# Fitting a minibinder to IF-2 subunit alpha

How can a small helical protein grip a surface that mixes exposed aromatic rings with flexible, charged side chains? It must cover the nonpolar groups while compensating polar ones for the water they lose. Our target is translation initiation factor IF-2 subunit alpha from the DPANN group. All structures and outcomes here are predictions, with no affinity measurements behind them.

Target sequence: MQGMLLKKSGYPEENEIVLCTVTAVKYTSVFVKVNFYDKSGMIHISEISPGRIRNIRDYVKEGKVIVCKVLSVNKEKGHIDLSLRRVNETQRRAKMEEVRQEQKAQKIVEFVAEKLKMTARELYDKLSEKILEEYDSLYNCFSDVVAGEVTLKELGVDPMIADEITDVVMQRVKLPEVELKGEFKLSTYDPDGVGIIKEALAQATKINKDAKITYVGGGRYDVVLYSQDYKSAEKMLEKMSTAVIDFMESKGGQASFQKIESK

Starting binder: NEEEIEKEAERLIQEMYDIEKEIEKRIDQGNDDEEEVERLYEEFFKKLDRMKKLSDKLPSEKAKKLYKKFYKLFQQ

Computed backbone of the complex, before any changes:
């Protein structure tokens, strides 16, 4: 994580999932730097792994970047107790994705800083001073800018800087897409059943050629759509499902469709 | 007595470091009877807890300096 400009003031919160760099491995404990906060912390040997530890070095090594959970914070003493074992894989992956997204935001800032003949540090600090009051990250803010939910000027960013950042953000940041899923159950007794089912599914792709249809066994077919407009995508999925069902029934087959809730 | 509390807490930090070195030495030399090493772990964490409690009796600035010494010694 060298080269990242992100700085967070103060201390992390209790139960916060944080990125850490191992600074020392002892027999009783592991010492770390809590990245982005620039604070030291300690992991008790019992918090490294749920099982009995015979060799602490099997789990951690000096210089390694790890994801930890904050157990307690004492701001007055400058002491942070952390846990490695209490971080599940979902939390670890979410934290790592968060870091990757912020690296992308930093690339945008670096590009604009060069254009404005500023250092990347100077520009990043100016943006983050205003943005991090309302947002957890620059990337989340940039996503809202692309979506039209906020402007950088509204957040108090200098108008000239705001215009330059917005121009690049609009070019480089993709809006999150809504994913819609459904499942077809298709069956037929016809000797040419495979051909009939293929043609039925072709009715759906004729309506939306970007739809992805995958056979998942037992006469079941998953369909996936991506769209930035949920209502439009839902109408499209309904149109597709009706076309597939009507075709199957016209050929004497059986068909049903079920929308699958994502997440 | 603030000075005495501070001196006692600093002594505990050094004792914890000495215990860590003793654990290392025993493991490196194969003189690592499981019960004896476990006692050393327990002693380490009892001293850590005591040092934390003593630091609660110090002004914030002195407690912060104490923890800086602790981290400096154990991180290098």
């Amino acid at each position: 994580m060298q080269g990242m400009l992100l700085k967070k003031s103060g201390y992390p919160e209790e139960n916060e999932i944080v990125l850490c760099t191992v600074t020392a491995v002892k027999y009783t404990s592991v010492f770390v730097k809590v990245n982005f906060y620039d604070k030291s912390g300690m992991i008790h040997i019992s918090e490294i792994s749920p099982g009995r530890i015979r060799n602490i070095r099997d789990y951690v090594k000096e210089g390694k970047v790890i994801v930890c959970k904050v157990l307690s914070v004492n701001k007055e003493k400058g002491h942070i107790d952390l846990s490695l074992r209490r971080v599940n894989e979902t939390q670890r992956r979410a934290k790592m994705e968060e870091v990757r997204q912020e690296q992308k935001a930093q690339k945008i800032v670096e590009f604009v800083a060069e254009k404005l003949k500023m250092t990347a540090r100077e520009l990043y600090d100016k943006l983050s001073e205003k943005i991090l009051e309302e947002y957890d990250s620059l990337y989340n803010c940039f996503s809202d800018v692309v979506a039209g939910e906020v402007t950088l000027k509204e957040l108090g960013v200098d108008p000239m800087i705001a215009d330059e950042i917005t121009d690049v953000v609009m070019q480089r940041v993709k809006l999150p897409e809504v994913e819609l899923k459904g499942e077809f159950k298709l069956s037929t007794y016809d000797p040419d059943g495979v051909g009939i089912i293929k043609e039925a599914l072709a009715q759906a792709t004729k309506i939306n050629k970007d739809a992805k249809i995958t056979y998942v066994g037992g006469g079941r077919y998953d369909v996936v759509l991506y769209s930035q407009d949920y209502k439009s995508a839902e109408k499209m999925l309904e149109k597709m499902s009706t076309a597939v069902i009507d075709f199957m029934e016209s050929k004497g087959g059986q068909a049903s469709f079920q929308k699958i809730e994502s997440k | 007595n603030e000075e005495e509390i501070e001196k006692e807490a600093e002594r505990l930090i050094q004792e914890m470091y000495d215990i860590e070195k003793e654990i290392e030495k025993r493991i490196d030399q194969g003189n690592d009877d499981e019960e004896e090493v476990e006692r050393l772990y327990e002693e380490f964490f009892k001293k850590l807890d005591r040092m934390k409690k003593l630091s609660d009796k110090l002004p914030s600035e002195k407690a912060k300096k104490l923890y800086k010494k602790f981290y400096k010694l154990f991180q290098q």

Each candidate is compared with the parent sequence, the best design so far.

## 1. Ile23Thr

What does Ile23Thr do in the binder's first helix? The candidate ranks lower. Threonine still touches target Tyr27, but being smaller and more polar than isoleucine, it may cover the ring less well.

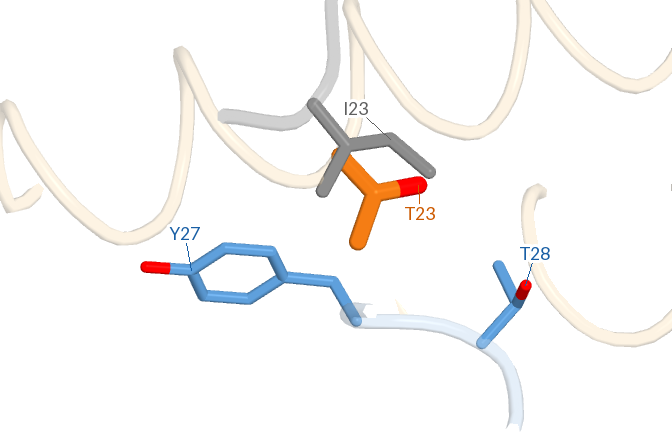
Ile23Thr beside target Tyr27 and Thr28, with the old side chain gray, the new one orange and target residues blue. Here and below, any dashes link polar atoms that lie close in one sampled model; the discussion ignores those that don't recur across predictions.

## 2. Tyr67Asp

How does the third helix take Tyr67Asp? Predicted binding is far weaker. Tyrosine rests against target Lys77 and His79, whereas with aspartate the binder cannot be placed reliably. A negative charge near lysine apparently cannot replace the ring's broad surface.

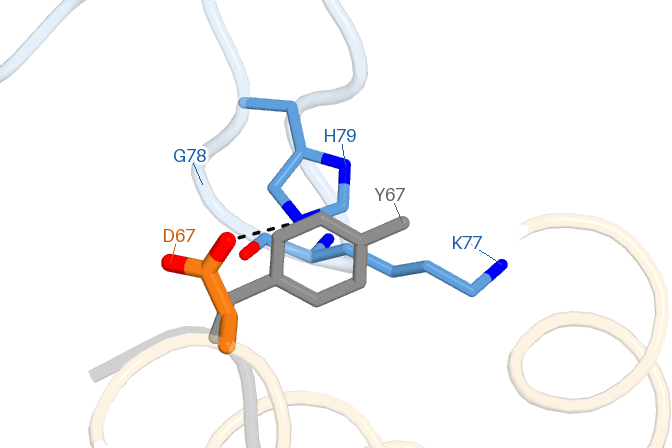
Tyr67Asp with target Lys77, Gly78 and His79.

## 3. Ile23Arg

What about a longer side chain, Ile23Arg? The modelled interface deteriorates sharply. Arginine adds a hydrogen bond to target Tyr27, but binder Lys52 loses its backbone hydrogen bond with target Lys77. Together with threonine, this suggests that position 23 prefers a nonpolar residue.

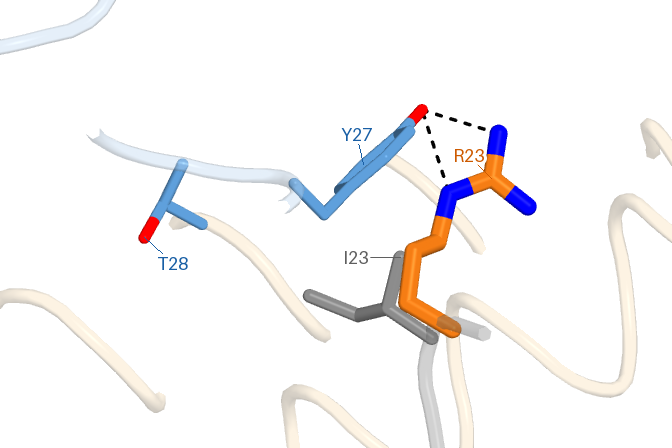
Ile23Arg with target Tyr27 and Thr28.

## 4. Glu34Asn and Phe74Ala

What happens when Glu34Asn, in the second helix, joins Phe74Ala, in the third? The pair ranks worse. Asparagine gives up the salt bridge to target Arg52, although binder Glu38 forms one instead. Alanine keeps the backbone hydrogen bond to target Lys26 and still touches Phe31, but no longer nestles against the lysine. Either change could be responsible.

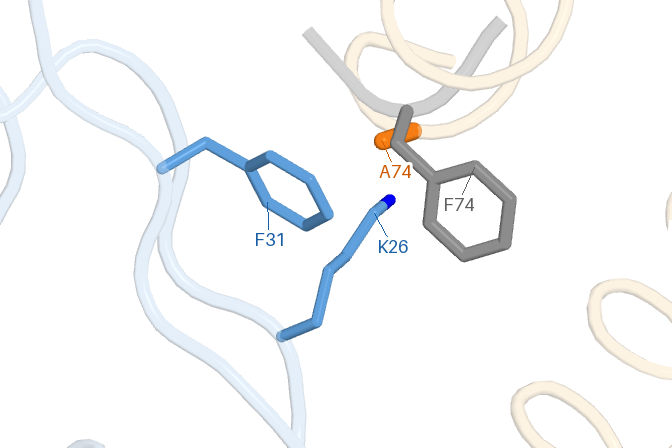
Phe74Ala with target Lys26 and Phe31.

## 5. Glu24Asp

Does shortening a first-helix acid, Glu24Asp, matter? It is computed to be strongly unfavorable. Yet aspartate keeps the contact with target Tyr27 and adds a hydrogen bond to it, while binder Glu38 pairs with target Arg52. The contacts do not explain this result.

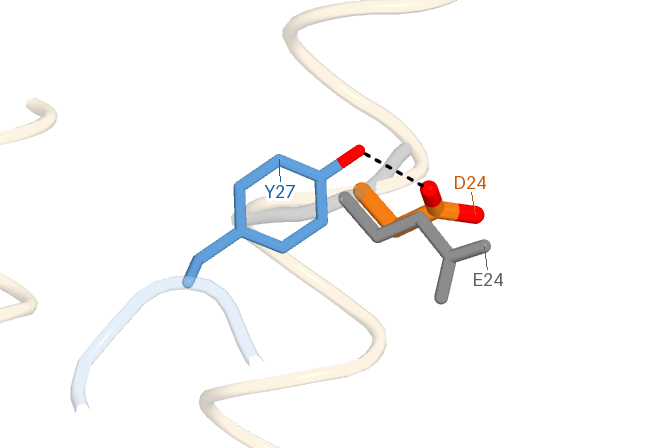
Glu24Asp with target Tyr27.

## 6. Glu34Ala

What follows from Glu34Ala alone? The ranking is essentially unchanged, and the parent sequence stays. Alanine only grazes target Arg52, so glutamate's salt bridge seems dispensable, perhaps because water competes for both charges. This points indirectly to Phe74Ala as the cost in candidate 4.

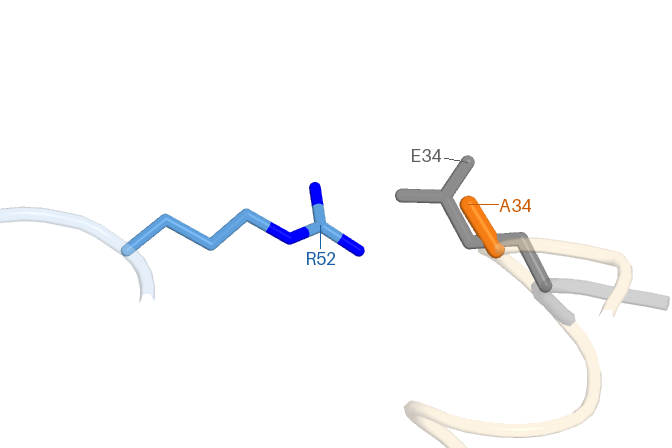
Glu34Ala with target Arg52.

## 7. Gln75Asn

Does shortening a third-helix amide, Gln75Asn, matter? Predicted binding is stronger, and the change enters the parent sequence. Asparagine retains the hydrogen bond to target Thr23 while shedding glutamine's close packing against Thr23 and Phe31. A shorter side chain may make that bond with less loss of freedom.

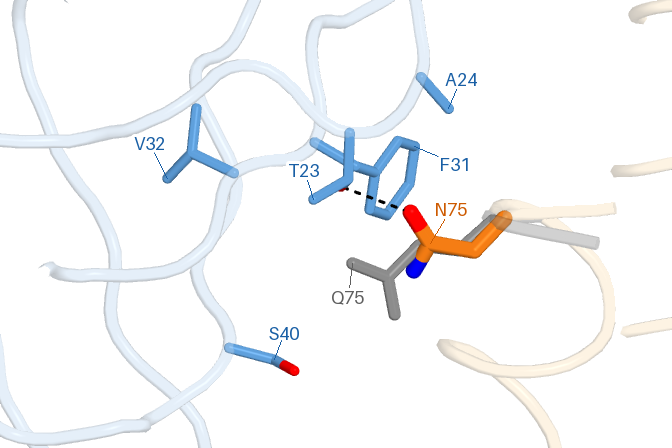
Gln75Asn with target Thr23, Ala24 and Phe31 among its neighbors.

## 8. Phe45Leu

How does the second helix respond to Phe45Leu? The modelled interface deteriorates. Phenylalanine spans target Thr28, His44 and Ile45, while leucine reaches only His44. Binder Leu48 also loses target Met42. Although binder Asp32 gains a salt bridge to target Arg54, the ring's coverage appears to count for more.

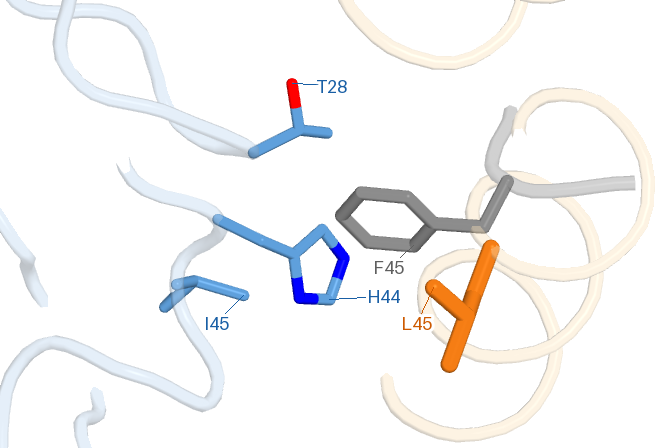
Phe45Leu with target Thr28, His44 and Ile45.

## 9. Tyr41Arg and Lys64Phe

What comes of combining Tyr41Arg, in the second helix, with Lys64Phe, in the third? The candidate ranks higher, and both changes are carried forward.

Arginine gives up tyrosine's packing against target Tyr27 but keeps the hydrogen bond to its backbone, and adds others to the backbone of target Ile53 and Arg54. Its long side chain, rich in donors, suits loop carbonyls. Phenylalanine keeps the contact with target Lys77 and extends it to Gly78. Binder Asp32 also pairs with target Arg54. Neither change can be credited alone.

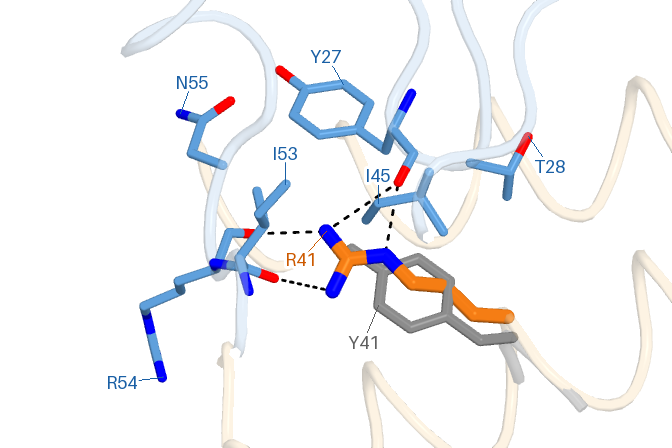
Tyr41Arg with target Tyr27, Thr28, Ile45, Ile53, Arg54 and Asn55.

## 10. Ile27Met

Where does Ile27Met, in the first helix, land? It ranks about level and is not kept. Both side chains lie against target Tyr27, so either seems to supply enough nonpolar surface.

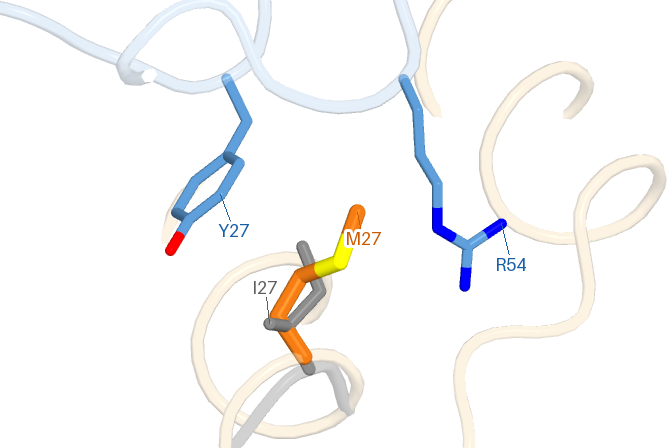
Ile27Met with target Tyr27 and Arg54.

## 11. Glu20Trp

And Glu20Trp, earlier in that helix? The candidate ranks far worse. Glutamate hydrogen-bonds to the backbone of target Tyr27 and Thr28 and to the Thr28 side chain. With tryptophan, no dependable binding arrangement emerges. The bulky ring probably crowds this loop, and it lacks the oxygens that accept such bonds.

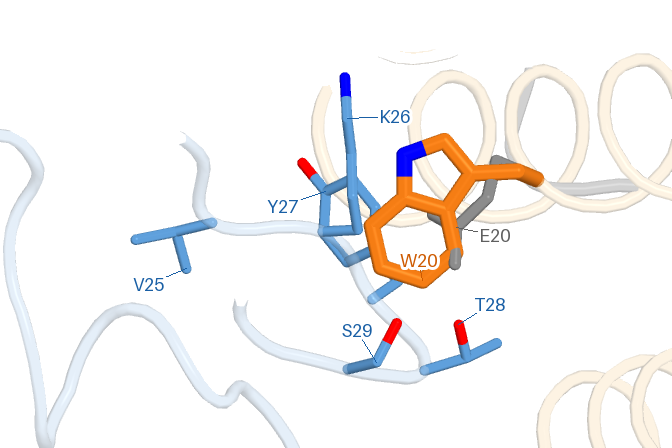
Glu20Trp laid onto the earlier design's pose, beside target Val25 through Ser29.

## 12. Glu24Gln

What if position 24 loses its charge through Glu24Gln? Predicted binding holds steady, and glutamate stays. Glutamine remains against target Tyr27 and adds a hydrogen bond to it. Aspartate also makes such a bond yet ranks far lower, so length seems more important here than charge.

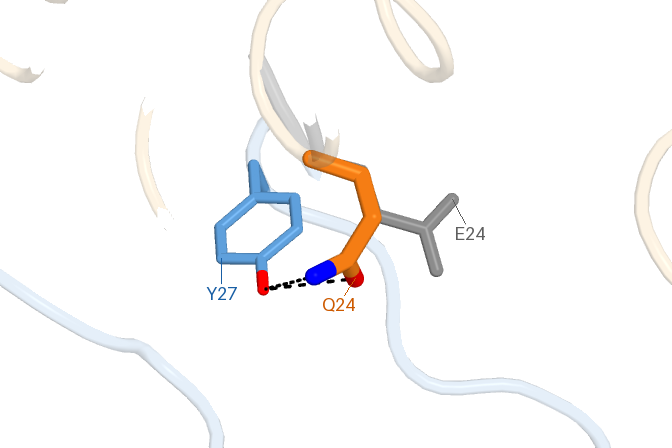
Glu24Gln with target Tyr27.

## 13. Arg41Tyr and Asn75Gln

What do Arg41Tyr and Asn75Gln do with binder Phe64 still in place? Predicted binding is weaker. Tyrosine loses the backbone bonds to target Ile53 and Arg54, while glutamine adds contact with target Ala24 and Phe31. Phe64 alone thus falls short of the parent sequence, though the two reversals cannot be weighed separately.

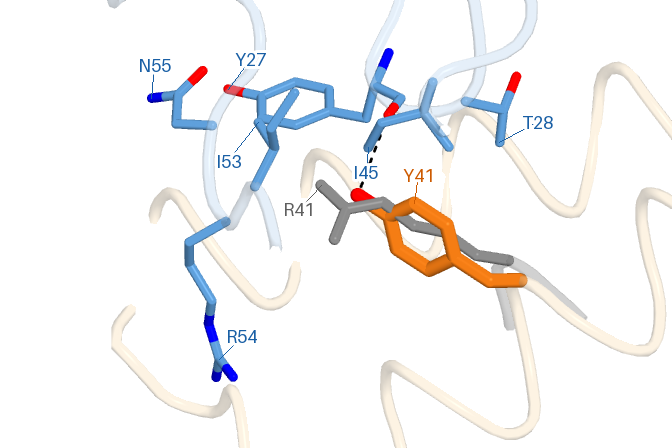
Arg41Tyr with target Tyr27, Thr28, Ile45, Ile53, Arg54 and Asn55.

## 14. Asn75His

How does a polar ring fare in Asn75His? The change is computed to be roughly neutral, and asparagine stays. Histidine preserves the hydrogen bond to target Thr23 and also leans on Thr23, Ala24 and Phe31. Extra contact here brings no evident gain.

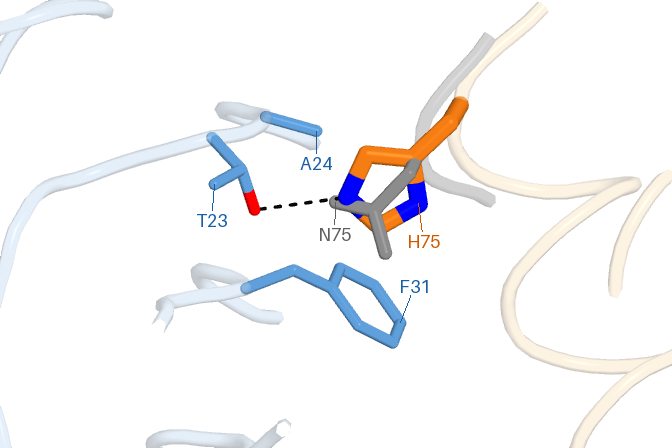
Asn75His with target Thr23, Ala24 and Phe31.

## 15. Phe74Asp

What does Phe74Asp do next door? The modelled interface deteriorates greatly. Aspartate loses target Lys26 and Phe31 and touches Ala24 instead, and binder Asn75 loses its bond to target Thr23. The ring probably seats this end of the helix.

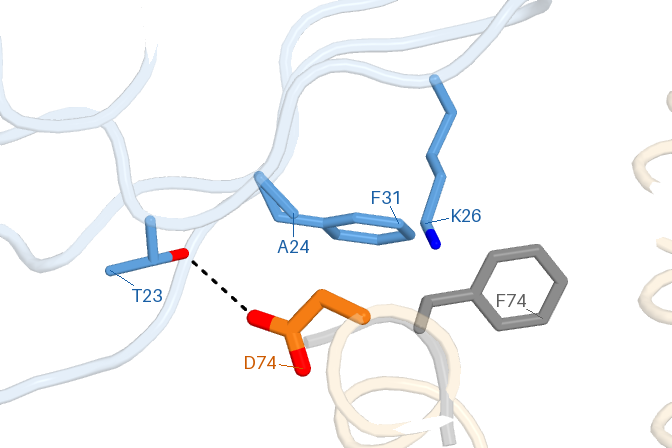
Phe74Asp with target Thr23, Ala24, Lys26 and Phe31.

## What does this target want?

The best design is candidate 9, which carries Tyr41Arg, Lys64Phe and Gln75Asn and ranks better than the start.

Final binder: NEEEIEKEAERLIQEMYDIEKEIEKRIDQGNDDEEEVERLREEFFKKLDRMKKLSDKLPSEKAFKLYKKFYKLFNQ

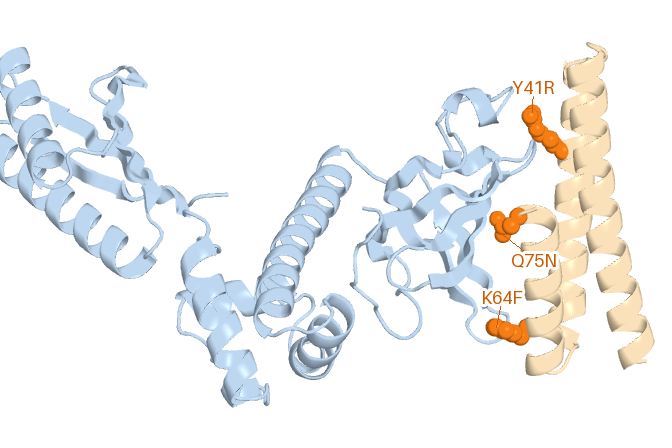
The final complex, with the target pale blue, the binder pale orange and the side chains from Tyr41Arg, Lys64Phe and Gln75Asn as orange spheres.

The predictions favor aromatic binder residues over several target patches: Phe45 over Thr28, His44 and Ile45; Tyr67 over Lys77 and His79; and Phe74 over Lys26 and Phe31. Binder Phe70 and Tyr71 also cover target Phe31, but are untested.

Around the target's Tyr27 loop, they favor binder Glu20 as a hydrogen-bond acceptor, nonpolar side chains at 23 and 27, and glutamate's length at 24. Elsewhere on the binder, they favor Arg41 together with Phe64, and asparagine or histidine at 75, while the charge at 34 appears optional.

They disfavor aspartate at 24, 67 or 74, tryptophan at 20, polar residues at 23 and leucine at 45. An added hydrogen bond or contact does not by itself mean stronger predicted binding.